# Shaping an antibody Fv against an isopropylmalate isomerase subunit

The target is the Lentisphaera isopropylmalate isomerase large subunit, possibly just one domain of it: MTINFNGKAMSFDSALSIAELLAYVEVDSQRMGIALCLNLEVLPKETWDNTLLSDQDRIDLVVAAPGG

The starting antibody Fv is: VH: QVQLQQSGPEVVKPGASVKMSCKASGYTFTRYPMHWVRQKPGQGLDWIGYILALIDTTDYDEKFKGKATLTSDTSTSTAYMELSSLRSEDTAVYYCARQGGLFDFGYGFDYWGQGTLVTVSS VL: DIVMTQSPDSLAVSLGERVTMNCKSSQSILYSFKNKNWLAWYQQKPGQSPKLLIYWESTRASGVPDRFSGSGSGTDFTLTISSVQAEDVAVYYCQQVKGPPTFGGGTKLEIK

Predicted structure:
């Protein structure tokens, strides 16, 4: 499975949730000022544990520095 | 081309409030945090706070809580800052600045407005 | 808060000289996943808005001349101008963005 994370290709052997991706990249999913788009649509934080990534998914993560 | 156009200079008396604007063009306004920075005459840069319109979130440096209020209008791609209870030490240039780079989060501020001079004079 | 301390406050150099100026963070600003520091440098020429020069400690922003370079070790960071030009007269600020953004106090560069 290959995804685009903030413009960078990343490959994984198995399916990941959004929450697992954020843990892999060492981003605290509970911090303030963090937003995520999946395929150009905002994905609410409460869905991150249960949203599985698919091949060629585009993930855009915004972390406002003051929030973190 | 990314541009940040700020509202014109303000001259006000102590105790007044001022609301300034920062109109963004050339990018998707809601996807980049907008920061505000104060520069007092002859001094350095002080971070005030940010607004991230995508999730309607603001945060402020501790010394500006209760002083500054950040809002935005996504239909016009415009960020606003209101400063309240102005005093002479609030005389400064106030900048808006975009935090860059969705794909390389944690960019510095890659585009700046021209600044709004606020003069508080008794 | 992460405090950024710049030195010197000012310097005056001749055209063509190599210049270094320093910035120190009060704590680590490392993003260990990318092995890069959350550090930026800005140039502010007289009467102008700040301009981004360097981000991620050492990456030049678009359009910034090769003579500008950034480096660091631990919590100590350096901006280097390899051959100073007349248009480099400015105040230079470092900034961290790991936490709530904070700027250094600036280093003023003048030409003798």
């Amino acid at each position: 499975m290959t995804i685009n994370f903030n413009g960078k290709a990343m490959s994984f052997d198995s399916a990941l949730s959004i929450a697992e991706l954020l843990a892999y990249v060492e981003v605290d999913s509970q911090r303030m000022g963090i937003a995520l788009c999946l395929n150009l649509e905002v994905l609410p934080k409460e869905t991150w544990d249960n949203t599985l990534l698919s091949d060629q998914d585009r993930i855009d993560l915004v972390v406002a520095a003051p929030g973190g | 081309q990314v541009q940040l156009q700020q509202s014109g200079p303000e001259v006000v008396k102590p105790g007044a409030s001022v609301k300034m604007s920062c109109k963004a063009s050339g990018y998707t306004f809601t996807r980049y945090p907008m920061h505000w920075v104060r520069q007092k005459p002859g001094q350095g840069l002080d971070w005030i706070g940010y607004i991230l319109a995508l999730i309607d979130t603001t945060d402020y440096d501790e010394k500006f809580k209760g002083k500054a209020t950040l809002t935005s209008d996504t239909s016009t791609s415009t960020a606003y800052m209101e400063l309240s209870s102005l005093r002479s030490e609030d005389t400064a240039v106030y900048y808006c600045a975009r935090q860059g780079g969705l794909f390389d989060f944690g960019y510095g501020f890659d585009y700046w407005g021209q600044g709004t001079l606020v003069t508080v004079s008794s | 808060d992460i405090v950024m301390t710049q030195s010197p406050d000012s310097l005056a150099v001749s055209l063509g000289e190599r210049v270094t100026m320093n910035c120190k963070s009060s704590q680590s600003i490392l993003y260990s996943f990318k092995n890069k520091n959350w550090l930026a440098w800005y140039q502010q020429k007289p009467g102008q808005s700040p301009k981004l020069l360097i981000y991620w400690e050492s990456t030049r922003a678009s359009g910034v001349p090769d003579r500008f370079s950034g480096s660091g070790s631990g919590t100590d960071f350096t901006l280097t101008i390899s051959s100073v030009q007349a248009e480099d007269v400015a105040v230079y600020y470092c900034q961290q963005v790991k936490g709530p953004p904070t700027f250094g106090g600036g280093t003023k560069l003048e030409i003798k």

The site centers on target residues Val62 to Pro66, near the C-terminus, flanked by Ala35, Val42, Asn6 and the helical Tyr24 and Val25. Binder residues are marked VH or VL and numbered sequentially along each chain. The baseline is the best design so far. All structures and outcomes here are computational predictions, not assay results.

## Design 1

Q: Should I expect VH Phe105 to Tyr to boost binding?

A: No, expect a decline. This CDR-H3 phenylalanine has no stable target contact, and with a hydroxyl added the complex cannot be placed reliably. The contacts do not explain why.

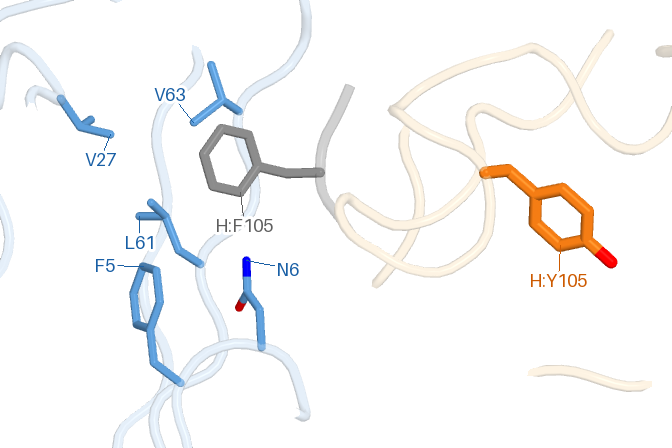
VH Phe105 to Tyr is overlaid on the baseline pose, with the old side chain gray, the new one orange and target Phe5, Val27, Leu61 and Val63 blue. Each close-up shows one of several predicted models, with close polar atoms joined by dashes; the text counts only contacts that most of the models share.

## Design 2

Q: What happens to binding if we go with VH Tyr50 to His and VH Asp104 to Arg?

A: Predicted binding gets much weaker. The CDR-H2 tyrosine rests against target Ala64 and Pro66, while the CDR-H3 aspartate grazes Asn6. No dependable pose emerges; the smaller, more polar ring or the charge reversal could be responsible.

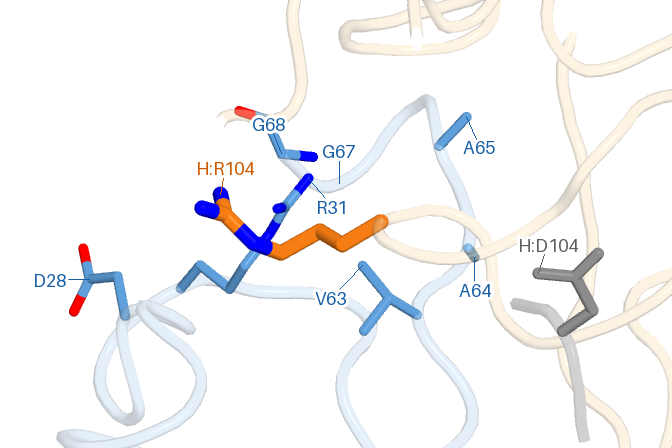
VH Asp104 to Arg is overlaid on the baseline pose with target Asp28, Arg31 and Val63.

## Design 3

Q: Quick sanity check on VL Val97 to Thr: gain, loss, or wash?

A: A predicted loss. This CDR-L3 valine packs against target Ala65. The new pose is uncertain, but threonine's hydroxyl may suit alanine's methyl group less well.

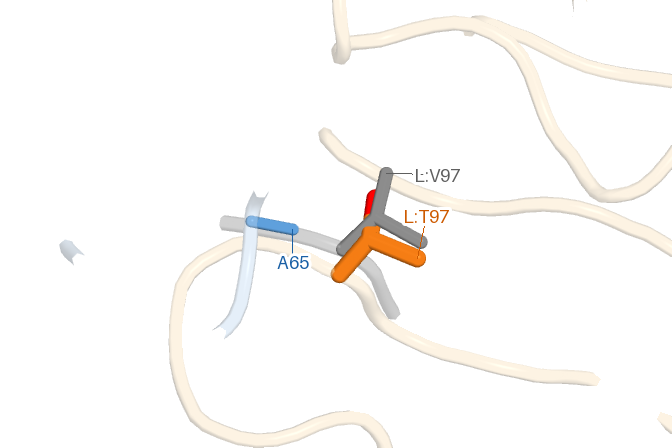
VL Val97 to Thr is overlaid on the baseline pose beside target Ala65.

## Design 4

Q: Which label fits VH Ile55 to Thr plus VL Tyr31 to His: beneficial, detrimental, or neutral?

A: Strongly detrimental, as computed. The CDR-H2 isoleucine covers target Ala35, and the CDR-L1 tyrosine hydrogen-bonds to the Val25 backbone. Shorter side chains might forfeit either contact, though the new geometry is unresolved.

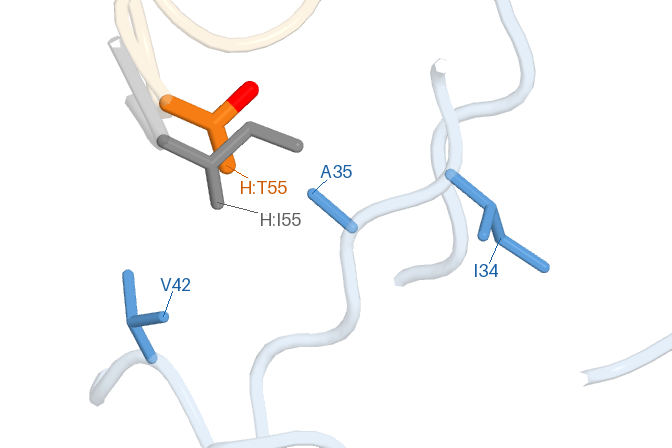
VH Ile55 to Thr appears with target Ile34, Ala35 and Val42.

## Design 5

Q: True or false: compared with the baseline, VL Pro100 to Arg plus VL Pro101 to Leu changes binding very little.

A: True, by prediction. In CDR-L3, leucine preserves packing on target Ala65 and Pro66, but arginine only brushes Pro66, where proline packed. CDR-H3 gains contacts with target Phe5, Lys8 and Val63, perhaps compensating. Neither swap is kept.

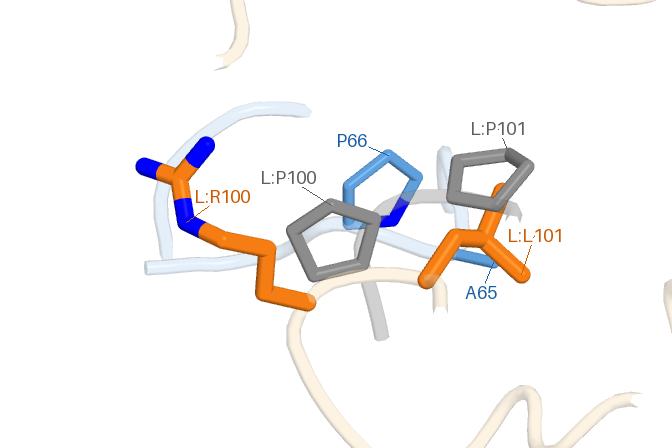
VL Pro100 to Arg and VL Pro101 to Leu appear with target Ala65 and Pro66.

## Design 6

Q: Should I expect VH Phe105 to Tyr plus VL Tyr31 to Leu to boost binding?

A: No, expect a decline. Leucine's side chain cannot make the hydrogen bond from VL Tyr31 to target Val25. However, the pose is unreliable and the VH swap is unfavorable alone, so leucine's share is unknown.

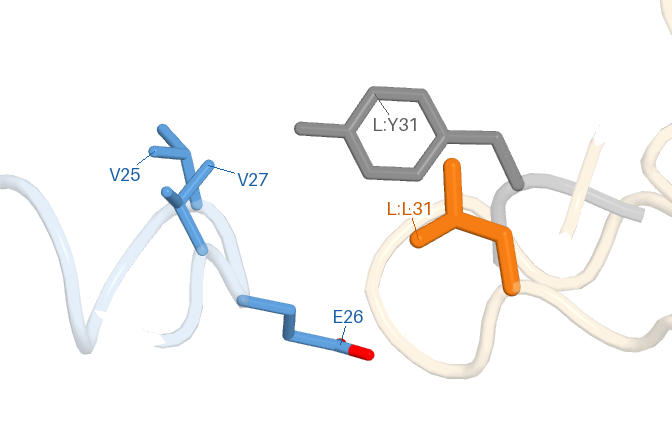
VL Tyr31 to Leu appears with target Val25, Glu26 and Val27.

## Design 7

Q: What happens to binding if we go with VH Tyr50 to Leu?

A: Modelled binding gets far weaker. The ring lying against target Ala64 and Pro66 is gone, and no convincing pose remains. This lone swap suggests that hydrophobicity is insufficient here and a broad aromatic face matters.

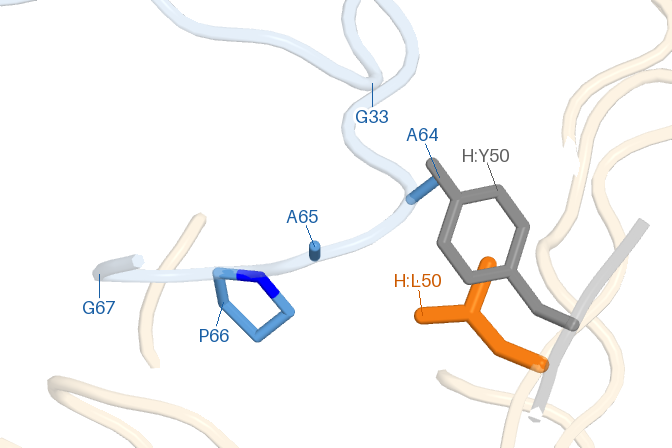
VH Tyr50 to Leu appears with target Gly33, Ala64 and Pro66.

## Design 8

Q: Quick sanity check on VH Asp59 to Leu: gain, loss, or wash?

A: A computed loss. This CDR-H2 aspartate hardly reaches target Pro66, and the leucine variant has no trustworthy placement. So faint a contact leaves the decline unexplained.

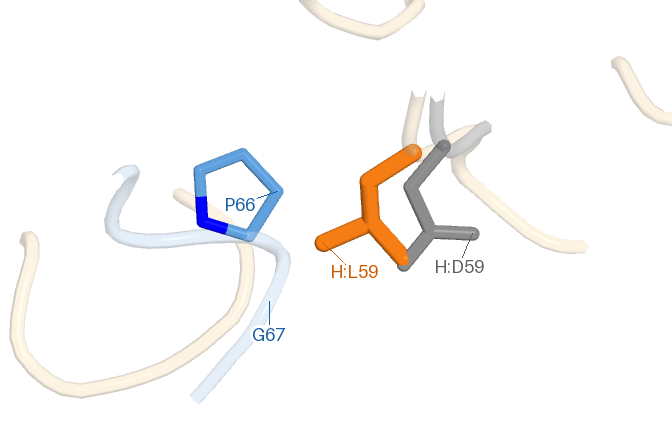
VH Asp59 to Leu is overlaid on the baseline pose with target Pro66 and Gly67.

## Design 9

Q: Is VH Ile55 to Tyr plus VH Asp59 to Glu beneficial, detrimental, or neutral?

A: Detrimental, by a wide predicted margin. Both swaps add bulk, the first against target Ala35 and the second near Pro66. Crowding is plausible, but there is no settled pose to confirm it.

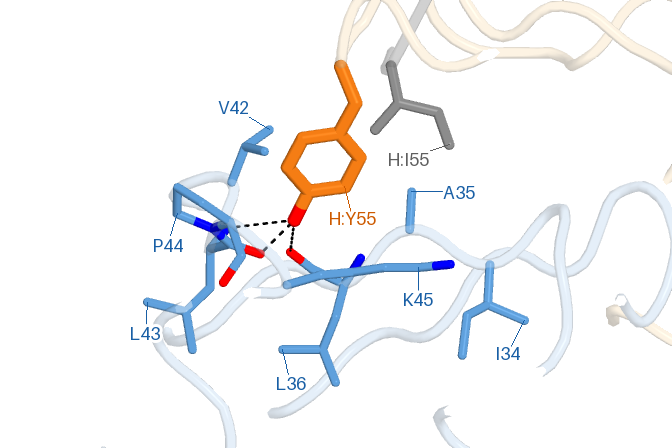
VH Ile55 to Tyr appears with target Ala35, Val42 and Lys45.

## Design 10

Q: True or false: compared with the baseline, VL Lys34 to Leu changes binding very little.

A: False; predicted binding improves. Neither side chain at this CDR-L1 position steadily touches the target, so the effect is probably indirect. VH Phe103 gains packing on target Lys8 and VH Tyr107 on Val63, while VH Tyr50 loses Pro66. This design becomes the baseline.

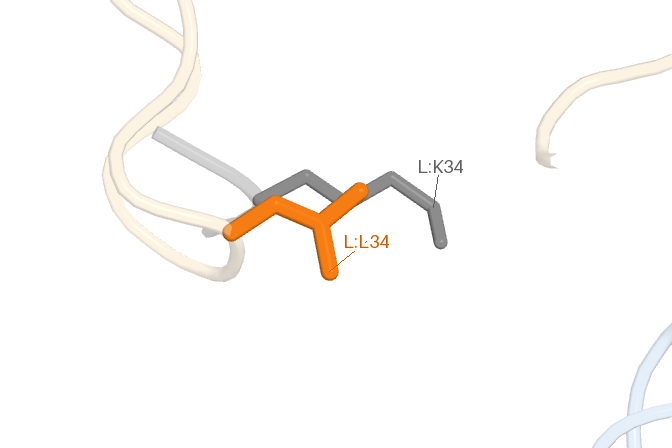
VL Lys34 to Leu appears with no target residue near enough to draw.

## Design 11

Q: Should I expect VH Ile55 to Arg plus VL Pro100 to Val to boost binding?

A: No, expect a decline. Arginine still packs against target Ala35. Valine keeps the Gly67 contact and forms a backbone hydrogen bond with target Pro66. Placing a charge against nonpolar Ala35 may outweigh that bond, though the swaps are not separated.

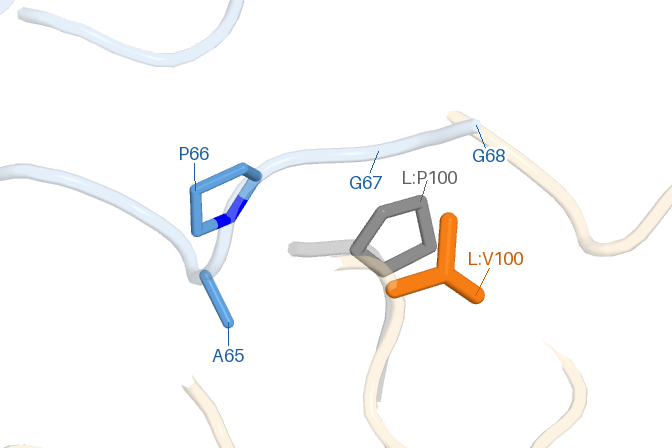
VL Pro100 to Val appears with target Ala65 through Gly68.

## Design 12

Q: What happens to binding if we go with VH Thr57 to Glu and VL Pro101 to Ile?

A: It is predicted to improve. The CDR-H2 threonine only skims target Gly33. Glutamate hydrogen-bonds to that backbone, packs against Met32 and forms a salt bridge with Lys45. Isoleucine retains proline's contact with target Ala65.

Elsewhere, VH Tyr50 gains target Gly33 and VH Phe105 gains Leu61, while VH Phe103 loses Phe5 and VH Tyr107 loses Val63. Glutamate's reach and charge offer a plausible explanation, but neither swap is tested alone. Both join the baseline.

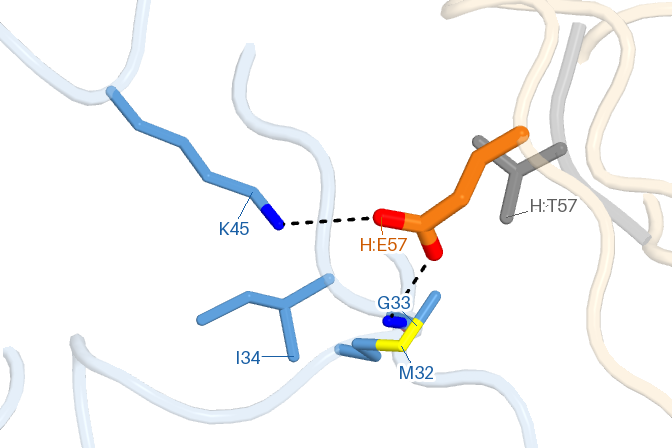
VH Thr57 to Glu appears with target Met32, Gly33 and Lys45.

## Design 13

Q: Quick sanity check on VL Val97 to Met plus VL Ile101 to Leu: gain, loss, or wash?

A: A predicted wash. Methionine packs on target Ala65, which valine now only brushes, and adds a backbone hydrogen bond with Gly67. Leucine meets Ala65 as isoleucine does. The extra contacts bring no evident advantage, and the baseline stands.

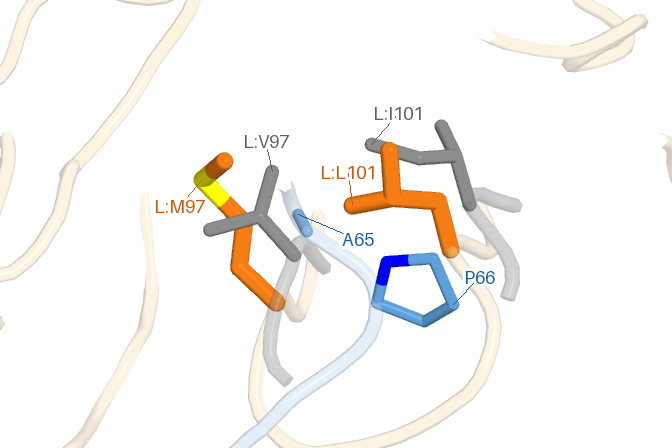
VL Val97 to Met and VL Ile101 to Leu appear with target Ala65 and Pro66.

## Design 14

Q: Which label fits VH Pro33 to Leu plus VH Tyr50 to Gly: beneficial, detrimental, or neutral?

A: Severely detrimental, as modelled. The CDR-H1 proline sits against target Val62 and Ala64, while the tyrosine engages Gly33 and Ala64. Glycine removes that whole side chain and leucine may disturb the neighboring fit, though no reliable pose results.

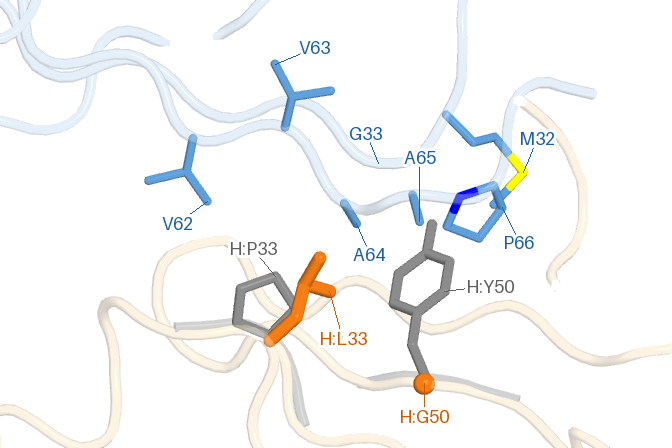
VH Pro33 to Leu and VH Tyr50 to Gly are overlaid on the baseline pose with target Gly33, Val62 and Ala64.

## Design 15

Q: True or false: compared with the baseline, VH Ile55 to Phe plus VH Phe105 to Tyr changes binding very little.

A: False; computed binding deteriorates sharply. VH Phe105 now nestles among target Phe5, Val27, Leu61 and Val63, a nonpolar patch that may resist a hydroxyl. A ring at VH 55 might also crowd target Ala35. The variant's placement is too uncertain to tell.

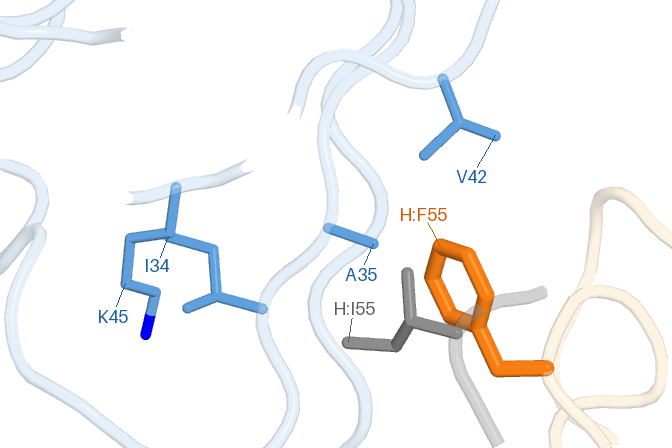
VH Ile55 to Phe appears with target Ala35, Val42 and Lys45.

## Design 16

Q: Should I expect VH Phe103 to Leu plus VH Phe105 to Trp to boost binding?

A: No, expect essentially no change. Leucine merely grazes target Asn6, where phenylalanine packed. Tryptophan keeps target Phe5 and Leu61 but drops Val27 and Val63. CDR-H3 seems to tolerate this repacking, and the baseline stays.

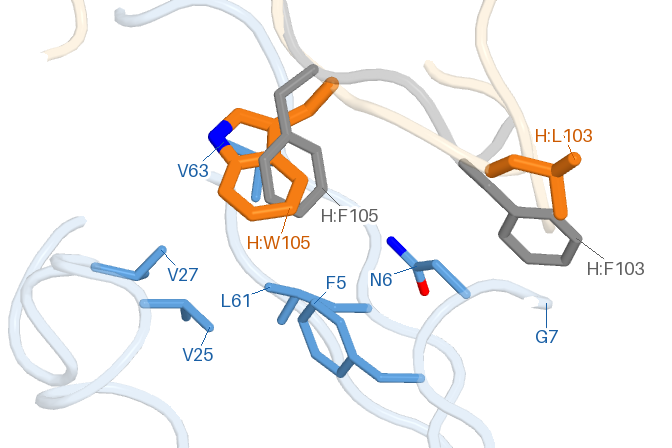
VH Phe103 to Leu and VH Phe105 to Trp appear with target Phe5, Asn6 and Leu61.

## Design 17

Q: What happens to binding if we go with VH Tyr50 to Thr?

A: Predicted binding gets weaker. Threonine loses the hydrogen bond and packing with target Gly33 and scarcely reaches Ala64, so it is probably too short. VH Asp59 also loses target Met32, and VL Tyr31 loses Glu26.

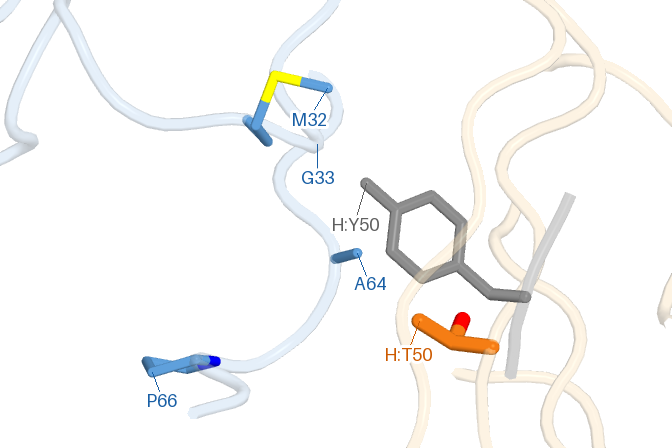
VH Tyr50 to Thr appears with target Met32, Gly33 and Ala64.

## Design 18

Q: Quick sanity check on VH Arg31 to Met plus VH Tyr50 to Trp: gain, loss, or wash?

A: A predicted gain. Tryptophan spans target Met32, Gly33 and Ala64, and hydrogen-bonds to the backbone of Ala65 instead of Gly33. In CDR-H1, methionine gives up a salt bridge with target Asp60 but removes a like charge near Arg58.

VH Leu52 gains target Gly33, while VH Asp59 loses Met32 and VL Tyr31 loses Glu26. The broader ring, reduced repulsion or both may account for the result. Both swaps are kept.

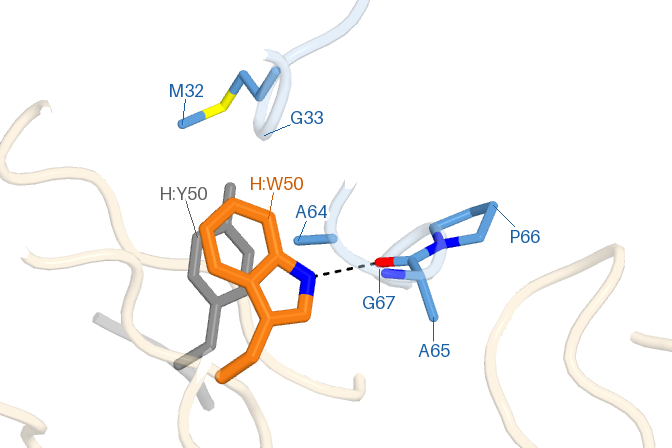
VH Tyr50 to Trp appears with target Met32, Gly33, Ala64 and Ala65.

## What this target wants

Design 18 is the best overall, predicted to bind far better than the start, with moderate confidence in its interface. It carries VH Met31, Trp50 and Glu57, plus VL Leu34 and Ile101.

Its sequence is: VH: QVQLQQSGPEVVKPGASVKMSCKASGYTFTMYPMHWVRQKPGQGLDWIGWILALIDETDYDEKFKGKATLTSDTSTSTAYMELSSLRSEDTAVYYCARQGGLFDFGYGFDYWGQGTLVTVSS VL: DIVMTQSPDSLAVSLGERVTMNCKSSQSILYSFLNKNWLAWYQQKPGQSPKLLIYWESTRASGVPDRFSGSGSGTDFTLTISSVQAEDVAVYYCQQVKGPITFGGGTKLEIK

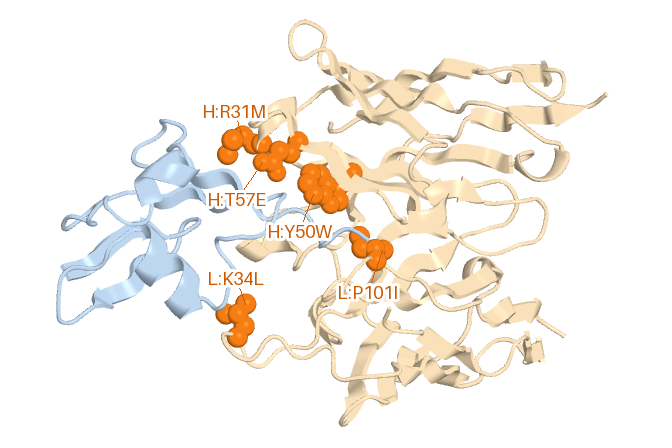
The final complex shows the target in pale blue, the binder in pale orange and the changed side chains as orange spheres.

The predictions favor covering the target's small side chains while hydrogen-bonding to its backbone. The clearest preference is a large aromatic, tyrosine or tryptophan, at VH 50. Nearby, VH Pro33, Leu52, Leu54 and Ile55 supply nonpolar packing, and VH Glu57 pairs with target Lys45. VH Gln99 and VL Tyr31 provide hydrogen bonds to the target backbone.

VL Pro100 and Ile101 cover the target's tail, while VL Phe33, VH Phe103 and VH Tyr107 add aromatic packing. Leucine is favored over lysine at VL 34 despite having no steady contact.

Single swaps argue against leucine or threonine at VH 50, leucine at VH 59, tyrosine at VH 105 and threonine at VL 97. Every design replacing VH Ile55 or VL Tyr31 also lowers predicted binding, though always alongside another swap.